# Nanobody changes against a molybdopterin synthase sulfur carrier subunit

The target is the molybdopterin synthase sulfur carrier subunit from the Bacteroidota/Chlorobiota group.

Target sequence: MNISVLFFGQIADIAGNDNLDISNVDTSNELKSRLCELYPALKEITYSVAVNKEIVQTNTALKDGDTVALLPPFSGG

Starting nanobody, numbered sequentially: QVQLQESGGGLVQAGGSLRLSCAASGSIYDIDLTGWYRQAPGKQRELLASIFDTGSAAYADSVKDRFTISRDNAKNTVYLQINSLKPEDTAVYYCNSNVWSRGRGIYSYWGQGTQVTVSS

Structure prediction before any mutation:
């Protein structure tokens, strides 16, 4: 299973790249955990997650070829 | 290539409304995500709202009860309706469009901005 991850704004700065291919993740929560292992600074910021251009609020199943976008942090202030 | 032109800004009294437009031209059918930002003098640019070409949208908490992002595919235009305006909303408003393809990363395009000035 191969997932395309896109990083926008501050998230791209943390990752040092604007995209990443990841394999062997079945859900969006599992993907977030894998990304926090690769980029620990992601634990410290808020971002929105979109699966195939649809904003998701809850843990979402992923399938081969899905694209997951991490959108810029929204101000809490 | 994508060119973006904002319009709809101006001088408005507090409590008023404006509809900002971001008209796109060029390779417009490839646009995946458009966002609206603003920047007041001496402040950092802040993201207000984003909309995918699917219509899925997200908002900053600070504006989500007053601002609405929408798109008109026939006109290749993304709108930001800004209601109940306050003097602290005074800023230059920019639209930003993003295009991506597998293996090529993200290309971002920005407009020149439109000034919104809210008087008390």

All structures and binding outcomes here come from computed models rather than measurements.

## Trp106

With tryptophan in place of Ile106 in CDR3, the variant came out behind in the prediction. Isoleucine had packed against the target's Phe8 and Asp18 and made a backbone hydrogen bond to Asp18. Tryptophan only grazed target Leu6, the pose shifted, and binder Ser56 lost its hydrogen bond to target Ile55. The indole was probably too bulky here.

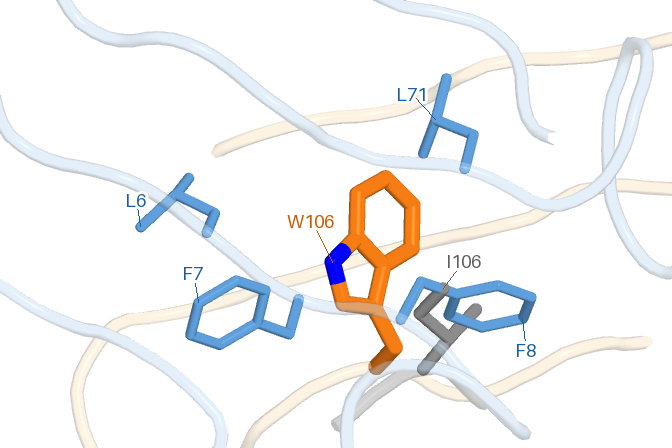
Tryptophan (orange) in place of Ile106 (gray, overlaid on the new pose), near target Leu6, Phe7 and Phe8 (blue). In every panel, a dashed line is a polar contact in that particular model; the description keeps to bonds found in a majority of the models.

## Trp57, Glu58 and Arg59

Tryptophan in place of Ala57, glutamate in place of Ala58 and arginine in place of Tyr59, all in CDR2, were predicted to improve binding. Glu58 kept alanine's packing against the target's Ile55 and Phe74 and reached far enough to hydrogen-bond with its Ser48. Positions 57 and 59 remained peripheral. The new bond was a plausible cause, though no change was tested alone. All three entered the baseline.

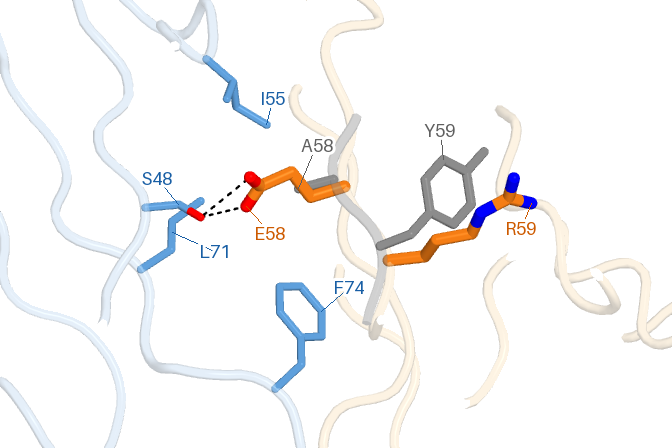
Glu58 and Arg59 in place of alanine and tyrosine, with target Ser48, Ile55 and Phe74.

## Asp52, Gln56 and Phe100

A large predicted loss followed from aspartate in place of Phe52, glutamine in place of Ser56 and phenylalanine in place of Trp100. No reliable pose emerged. In the baseline, Phe52 lay against the target's Ala50, Lys53, Ile55 and Leu71, Ser56 bonded to its Ile55 backbone, and Trp100 met its Leu6, Phe8 and Lys53. A carboxylate in the ring's largely nonpolar site was one likely liability.

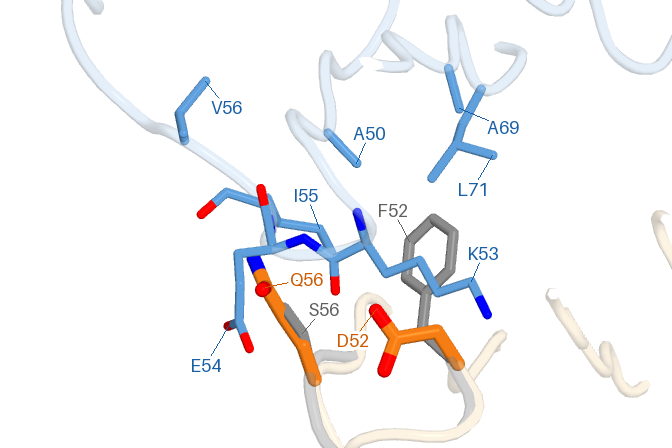
Asp52 and Gln56 in place of phenylalanine and serine, overlaid on the baseline pose near target Ala50, Lys53 and Ile55.

## Asp98

Predicted affinity was higher with aspartate in place of Asn98 in CDR3. Both side chains packed against target Phe8, so the local contact did not explain the gain. Elsewhere, binder Asp30 gained a backbone hydrogen bond to target Lys53, Ile31 packed against that lysine, and Arg102 bonded to target Ser4. Binder Asp32 gave up its salt bridge to Lys53, and Trp100 left Phe8. The added charge may have resettled the loops. This became the baseline.

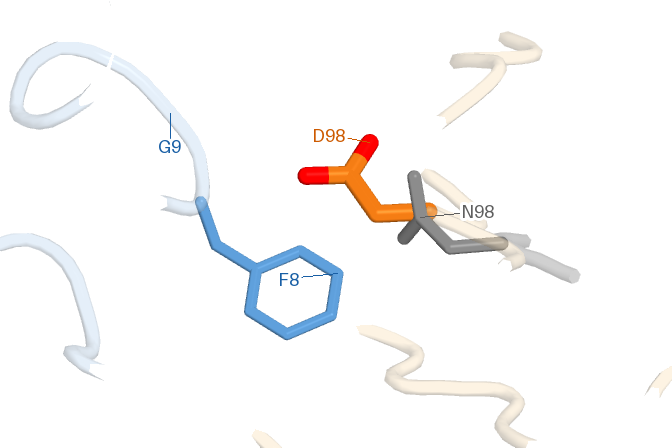
Aspartate in place of Asn98, beside target Phe8 and Gly9.

## Val33, Ala56 and Leu106

Valine in place of Leu33, alanine in place of Ser56 and leucine in place of Ile106 were predicted to diminish binding sharply. In CDR1, Val33 kept target Phe8 and added Leu71, while Leu106 lost target Leu6. Ala56, lacking a hydroxyl, gave up serine's hydrogen bond to the target's Ile55 backbone and its packing against Glu54. Either weakened site could have contributed.

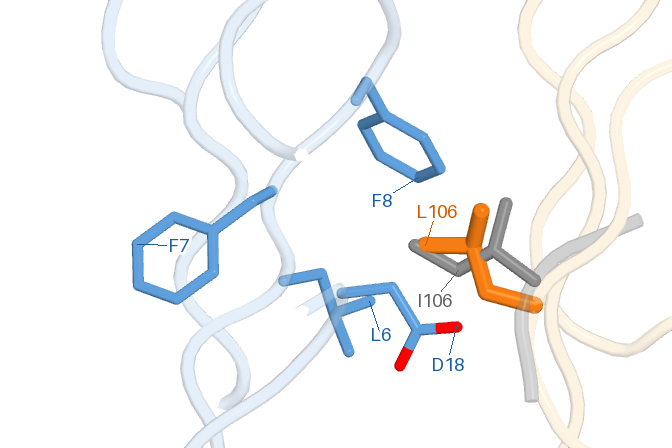
Leucine in place of Ile106, with target Leu6, Phe8 and Asp18.

## Trp58

Tryptophan in place of Glu58 came out far behind in the prediction. The indole lay against the target's Leu71, Pro72 and Phe74 and bonded to the Pro72 backbone, but glutamate's contacts with Ser48 and Ile55 vanished. The pose shifted, and binder Asp30 and Ile31 released target Lys53 as Asp32 regained it. The large ring apparently fitted only by displacing the nanobody.

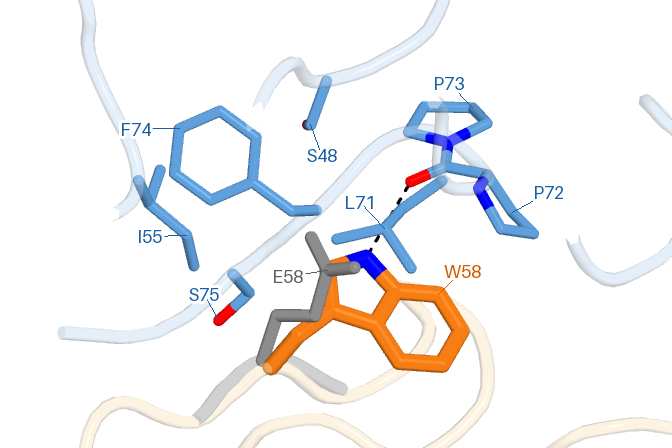
Tryptophan in place of Glu58, the old binder overlaid on the new pose, near target Ser48, Pro72 and Phe74.

## Ser52

Serine in place of Phe52 was predicted to impair binding severely. The model found no convincing arrangement for the complex. A small polar side chain could hardly cover the target's Ala50, Lys53, Ile55 and Leu71, and this lone change suggested that the ring was an anchor.

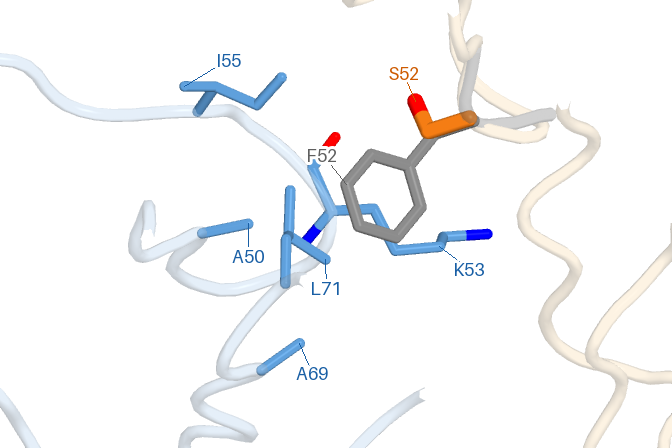
Serine in place of Phe52, overlaid on the baseline pose among target Ala50, Lys53, Ile55 and Leu71.

## Tyr33, Leu52 and Ser106

Predicted affinity was much lower with tyrosine in place of Leu33, leucine in place of Phe52 and serine in place of Ile106. Tyr33 added the target's Leu71 and Pro72, but Leu52 missed its Ala50. Ser106 made a backbone bond to target Asp18 while abandoning Leu6 and Phe8. Reduced nonpolar coverage at 52 and 106 may have outweighed the additions.

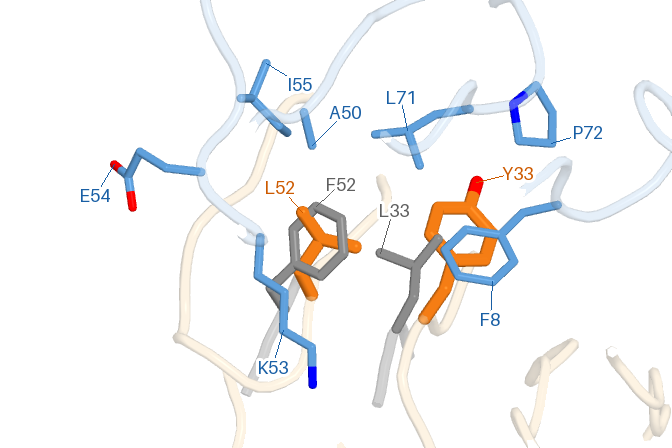
Leu52 and Tyr33 in place of phenylalanine and leucine, with target Phe8, Ala50, Leu71 and Pro72.

## Glu31, Trp52 and Thr102

Glutamate in place of Ile31, tryptophan in place of Phe52 and threonine in place of Arg102 gave a predicted loss. Glu31 traded packing for a salt bridge with target Lys53, while binder Asp30 and Thr54 lost their hydrogen bonds to that residue. Trp52 met the target's Phe8 and Ala69 but left Ala50 and Ile55. The shorter Thr102 no longer reached target Ser4.

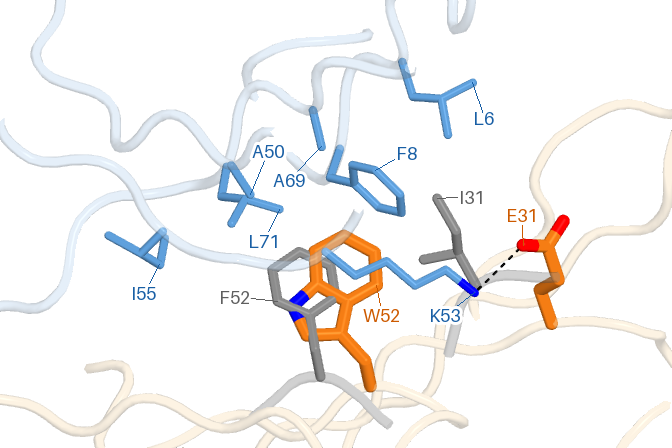
Trp52 and Glu31 in place of phenylalanine and isoleucine, near target Phe8, Lys53 and Ala69.

## Val31, Ala54 and Thr56

The variant with valine in place of Ile31, alanine in place of Thr54 and threonine in place of Ser56 fell far behind in the prediction. Val31 still touched target Lys53 and added Phe8. However, Ala54 and Thr56 lacked the original hydrogen bonds to the target's Lys53 and Ile55 backbone. The pose moved, and Glu58 lost target Ser48. Those backbone bonds had probably helped hold CDR2 in register.

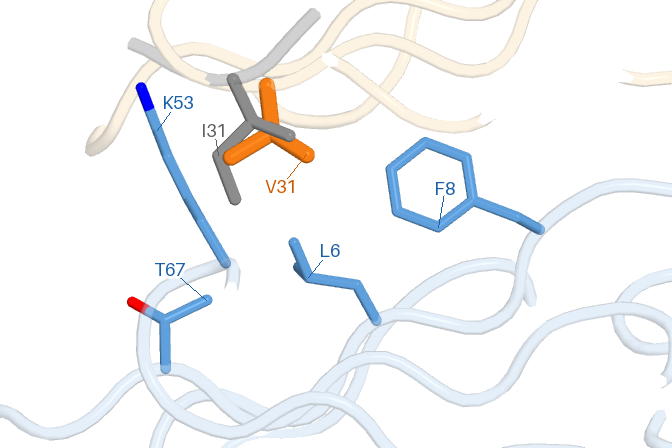
Valine in place of Ile31, with target Phe8 and Lys53.

## Thr31

Threonine in place of Ile31 was predicted to diminish binding. Isoleucine had rested against target Lys53, whereas threonine made no lasting contact. Binder Asp32 recovered its salt bridge to the lysine, but Asp30 and Arg102 lost their hydrogen bonds. The larger nonpolar side chain likely suited lysine's hydrocarbon stem better.

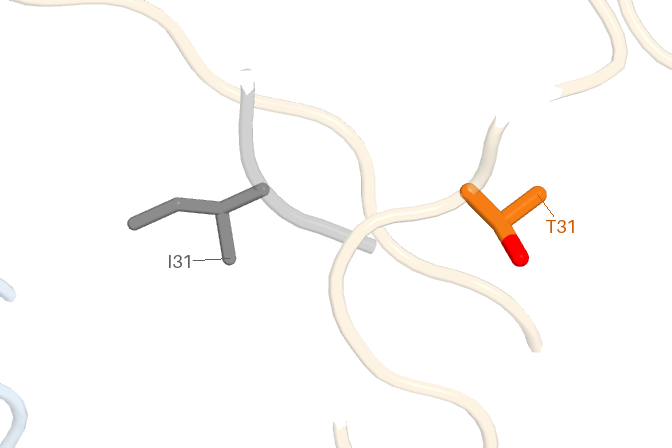
Threonine in place of Ile31, the old binder overlaid on the new pose, with no target residue close enough to draw.

## Glu53, Leu56 and Ile59

Glutamate in place of Asp53, leucine in place of Ser56 and isoleucine in place of Arg59 produced a steep predicted loss. Despite keeping the charge, Glu53 lost the salt bridge to target Lys53. Leu56 exchanged serine's hydrogen bond for packing against the target's Ile55, Phe74 and Gly77, and Ile59 made no steady contact. In the shifted pose, Phe52 slipped off target Ala50 and Lys53.

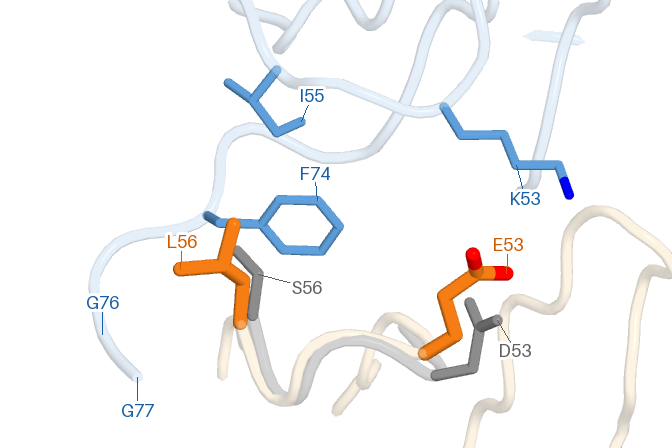
Leu56 and Glu53 in place of serine and aspartate, the old binder overlaid on the new pose, near target Lys53, Ile55 and Phe74.

## Pro33, Tyr52 and Asp58

With proline in place of Leu33, tyrosine in place of Phe52 and aspartate in place of Glu58, predicted affinity was far lower. Pro33 and Tyr52 kept their predecessors' partners, but the shorter Asp58 missed the target's Ser48 and Ile55. That lost reach was one candidate cause, alongside proline's backbone constraint and tyrosine's added hydroxyl.

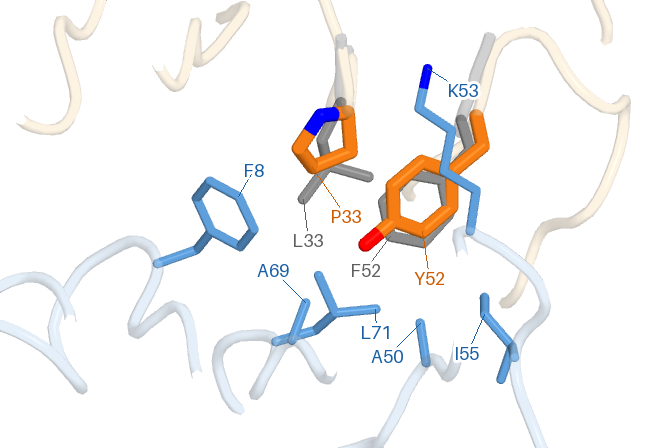
Tyr52 and Pro33 in place of phenylalanine and leucine, with target Phe8, Ala50 and Ile55.

## Asp54, Leu58 and Phe98

Aspartate in place of Thr54, leucine in place of Glu58 and phenylalanine in place of Asp98 were predicted to impair binding greatly. No dependable pose remained to interpret. The changes removed side chains that had bonded to the target's Lys53 backbone and Ser48, and put a bulky ring where aspartate had met its Phe8.

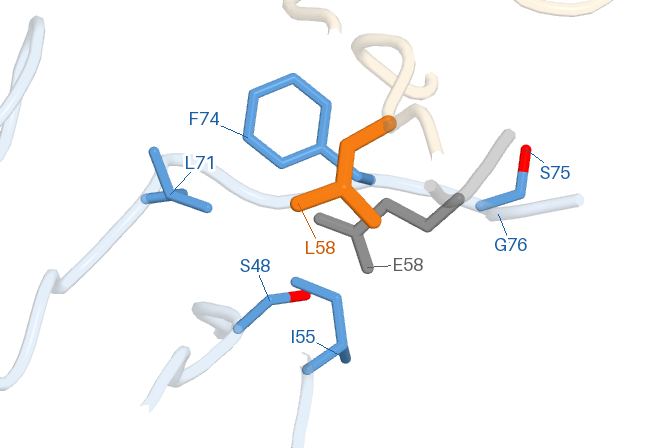
Leucine in place of Glu58, with target Ser48, Ile55 and Phe74.

## Trp52, Ile54 and Leu56

Tryptophan in place of Phe52, isoleucine in place of Thr54 and leucine in place of Ser56 came out far behind in the prediction. The model could not place the nanobody with confidence. Trp52 had allowed a pose earlier, so suspicion fell on removing the hydroxyls at 54 and 56, which had faced the target's backbone.

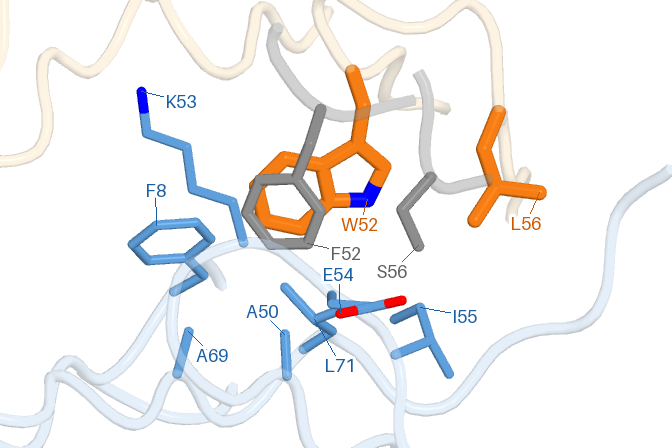
Trp52 and Leu56 in place of phenylalanine and serine, near target Lys53, Glu54 and Ile55.

## Tyr52, Tyr57 and Glu102

Tyrosine in place of Phe52, tyrosine in place of Trp57 and glutamate in place of Arg102 brought a large predicted loss. Tyr52 retained the ring's contacts, and Tyr57 still only brushed target Ile55. Glu102 reversed the charge and lost the bond to target Ser4. These modest contact differences did not clearly account for so large a drop.

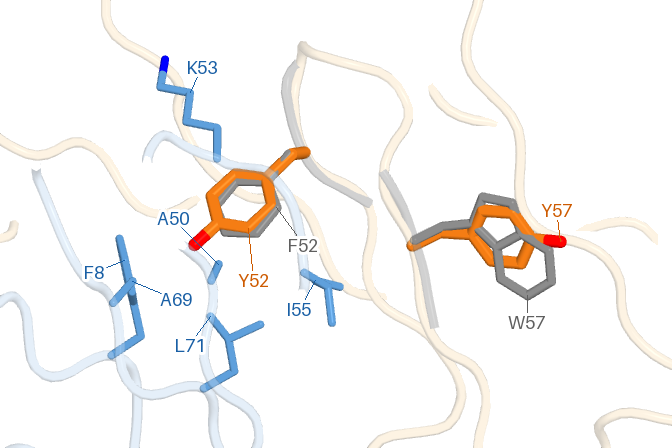
Tyr52 and Tyr57 in place of phenylalanine and tryptophan, with target Ala50, Ile55 and Leu71.

## The resulting design and the target's preferences

The best design carried Trp57, Glu58, Arg59 and Asp98. Its interface was confidently modelled, and its predicted affinity was much higher than the starting nanobody's.

Final sequence: QVQLQESGGGLVQAGGSLRLSCAASGSIYDIDLTGWYRQAPGKQRELLASIFDTGSWERADSVKDRFTISRDNAKNTVYLQINSLKPEDTAVYYCNSDVWSRGRGIYSYWGQGTQVTVSS

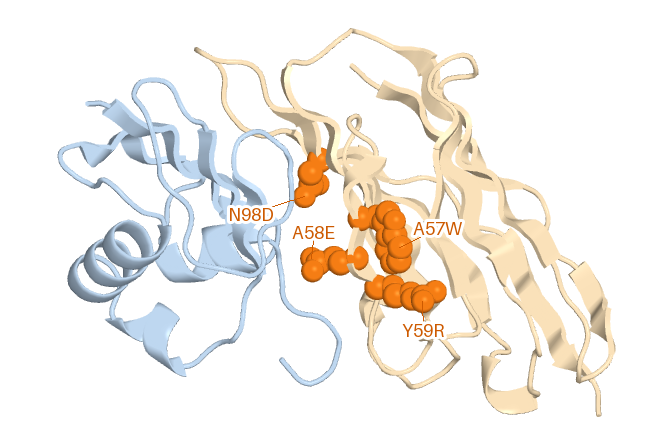
The final complex, with the target pale blue, the binder pale orange and the changed side chains as orange spheres.

The predictions favor phenylalanine at binder position 52, covering the target's Ala50, Lys53, Ile55 and Leu71. Around target Lys53, they favor nonpolar Ile31 for packing and Asp53 for a salt bridge. Small hydroxyl residues at binder positions 54 and 56 suit the target's backbone, although neither was changed alone. Glutamate at 58 offers the reach to bond with target Ser48 while lying against Ile55 and Phe74.

On the CDR3 side, the predictions favor Ile106 against the target's Leu6 and Phe8, and aspartate over asparagine at 98, apparently for indirect reasons. Arg102, bonded to target Ser4, has less direct support.

The clearest things to avoid are a small polar residue at 52, tryptophan at 58 or 106, and threonine at 31. Extra packing repeatedly accompanied a predicted loss when established hydrogen bonds disappeared with it.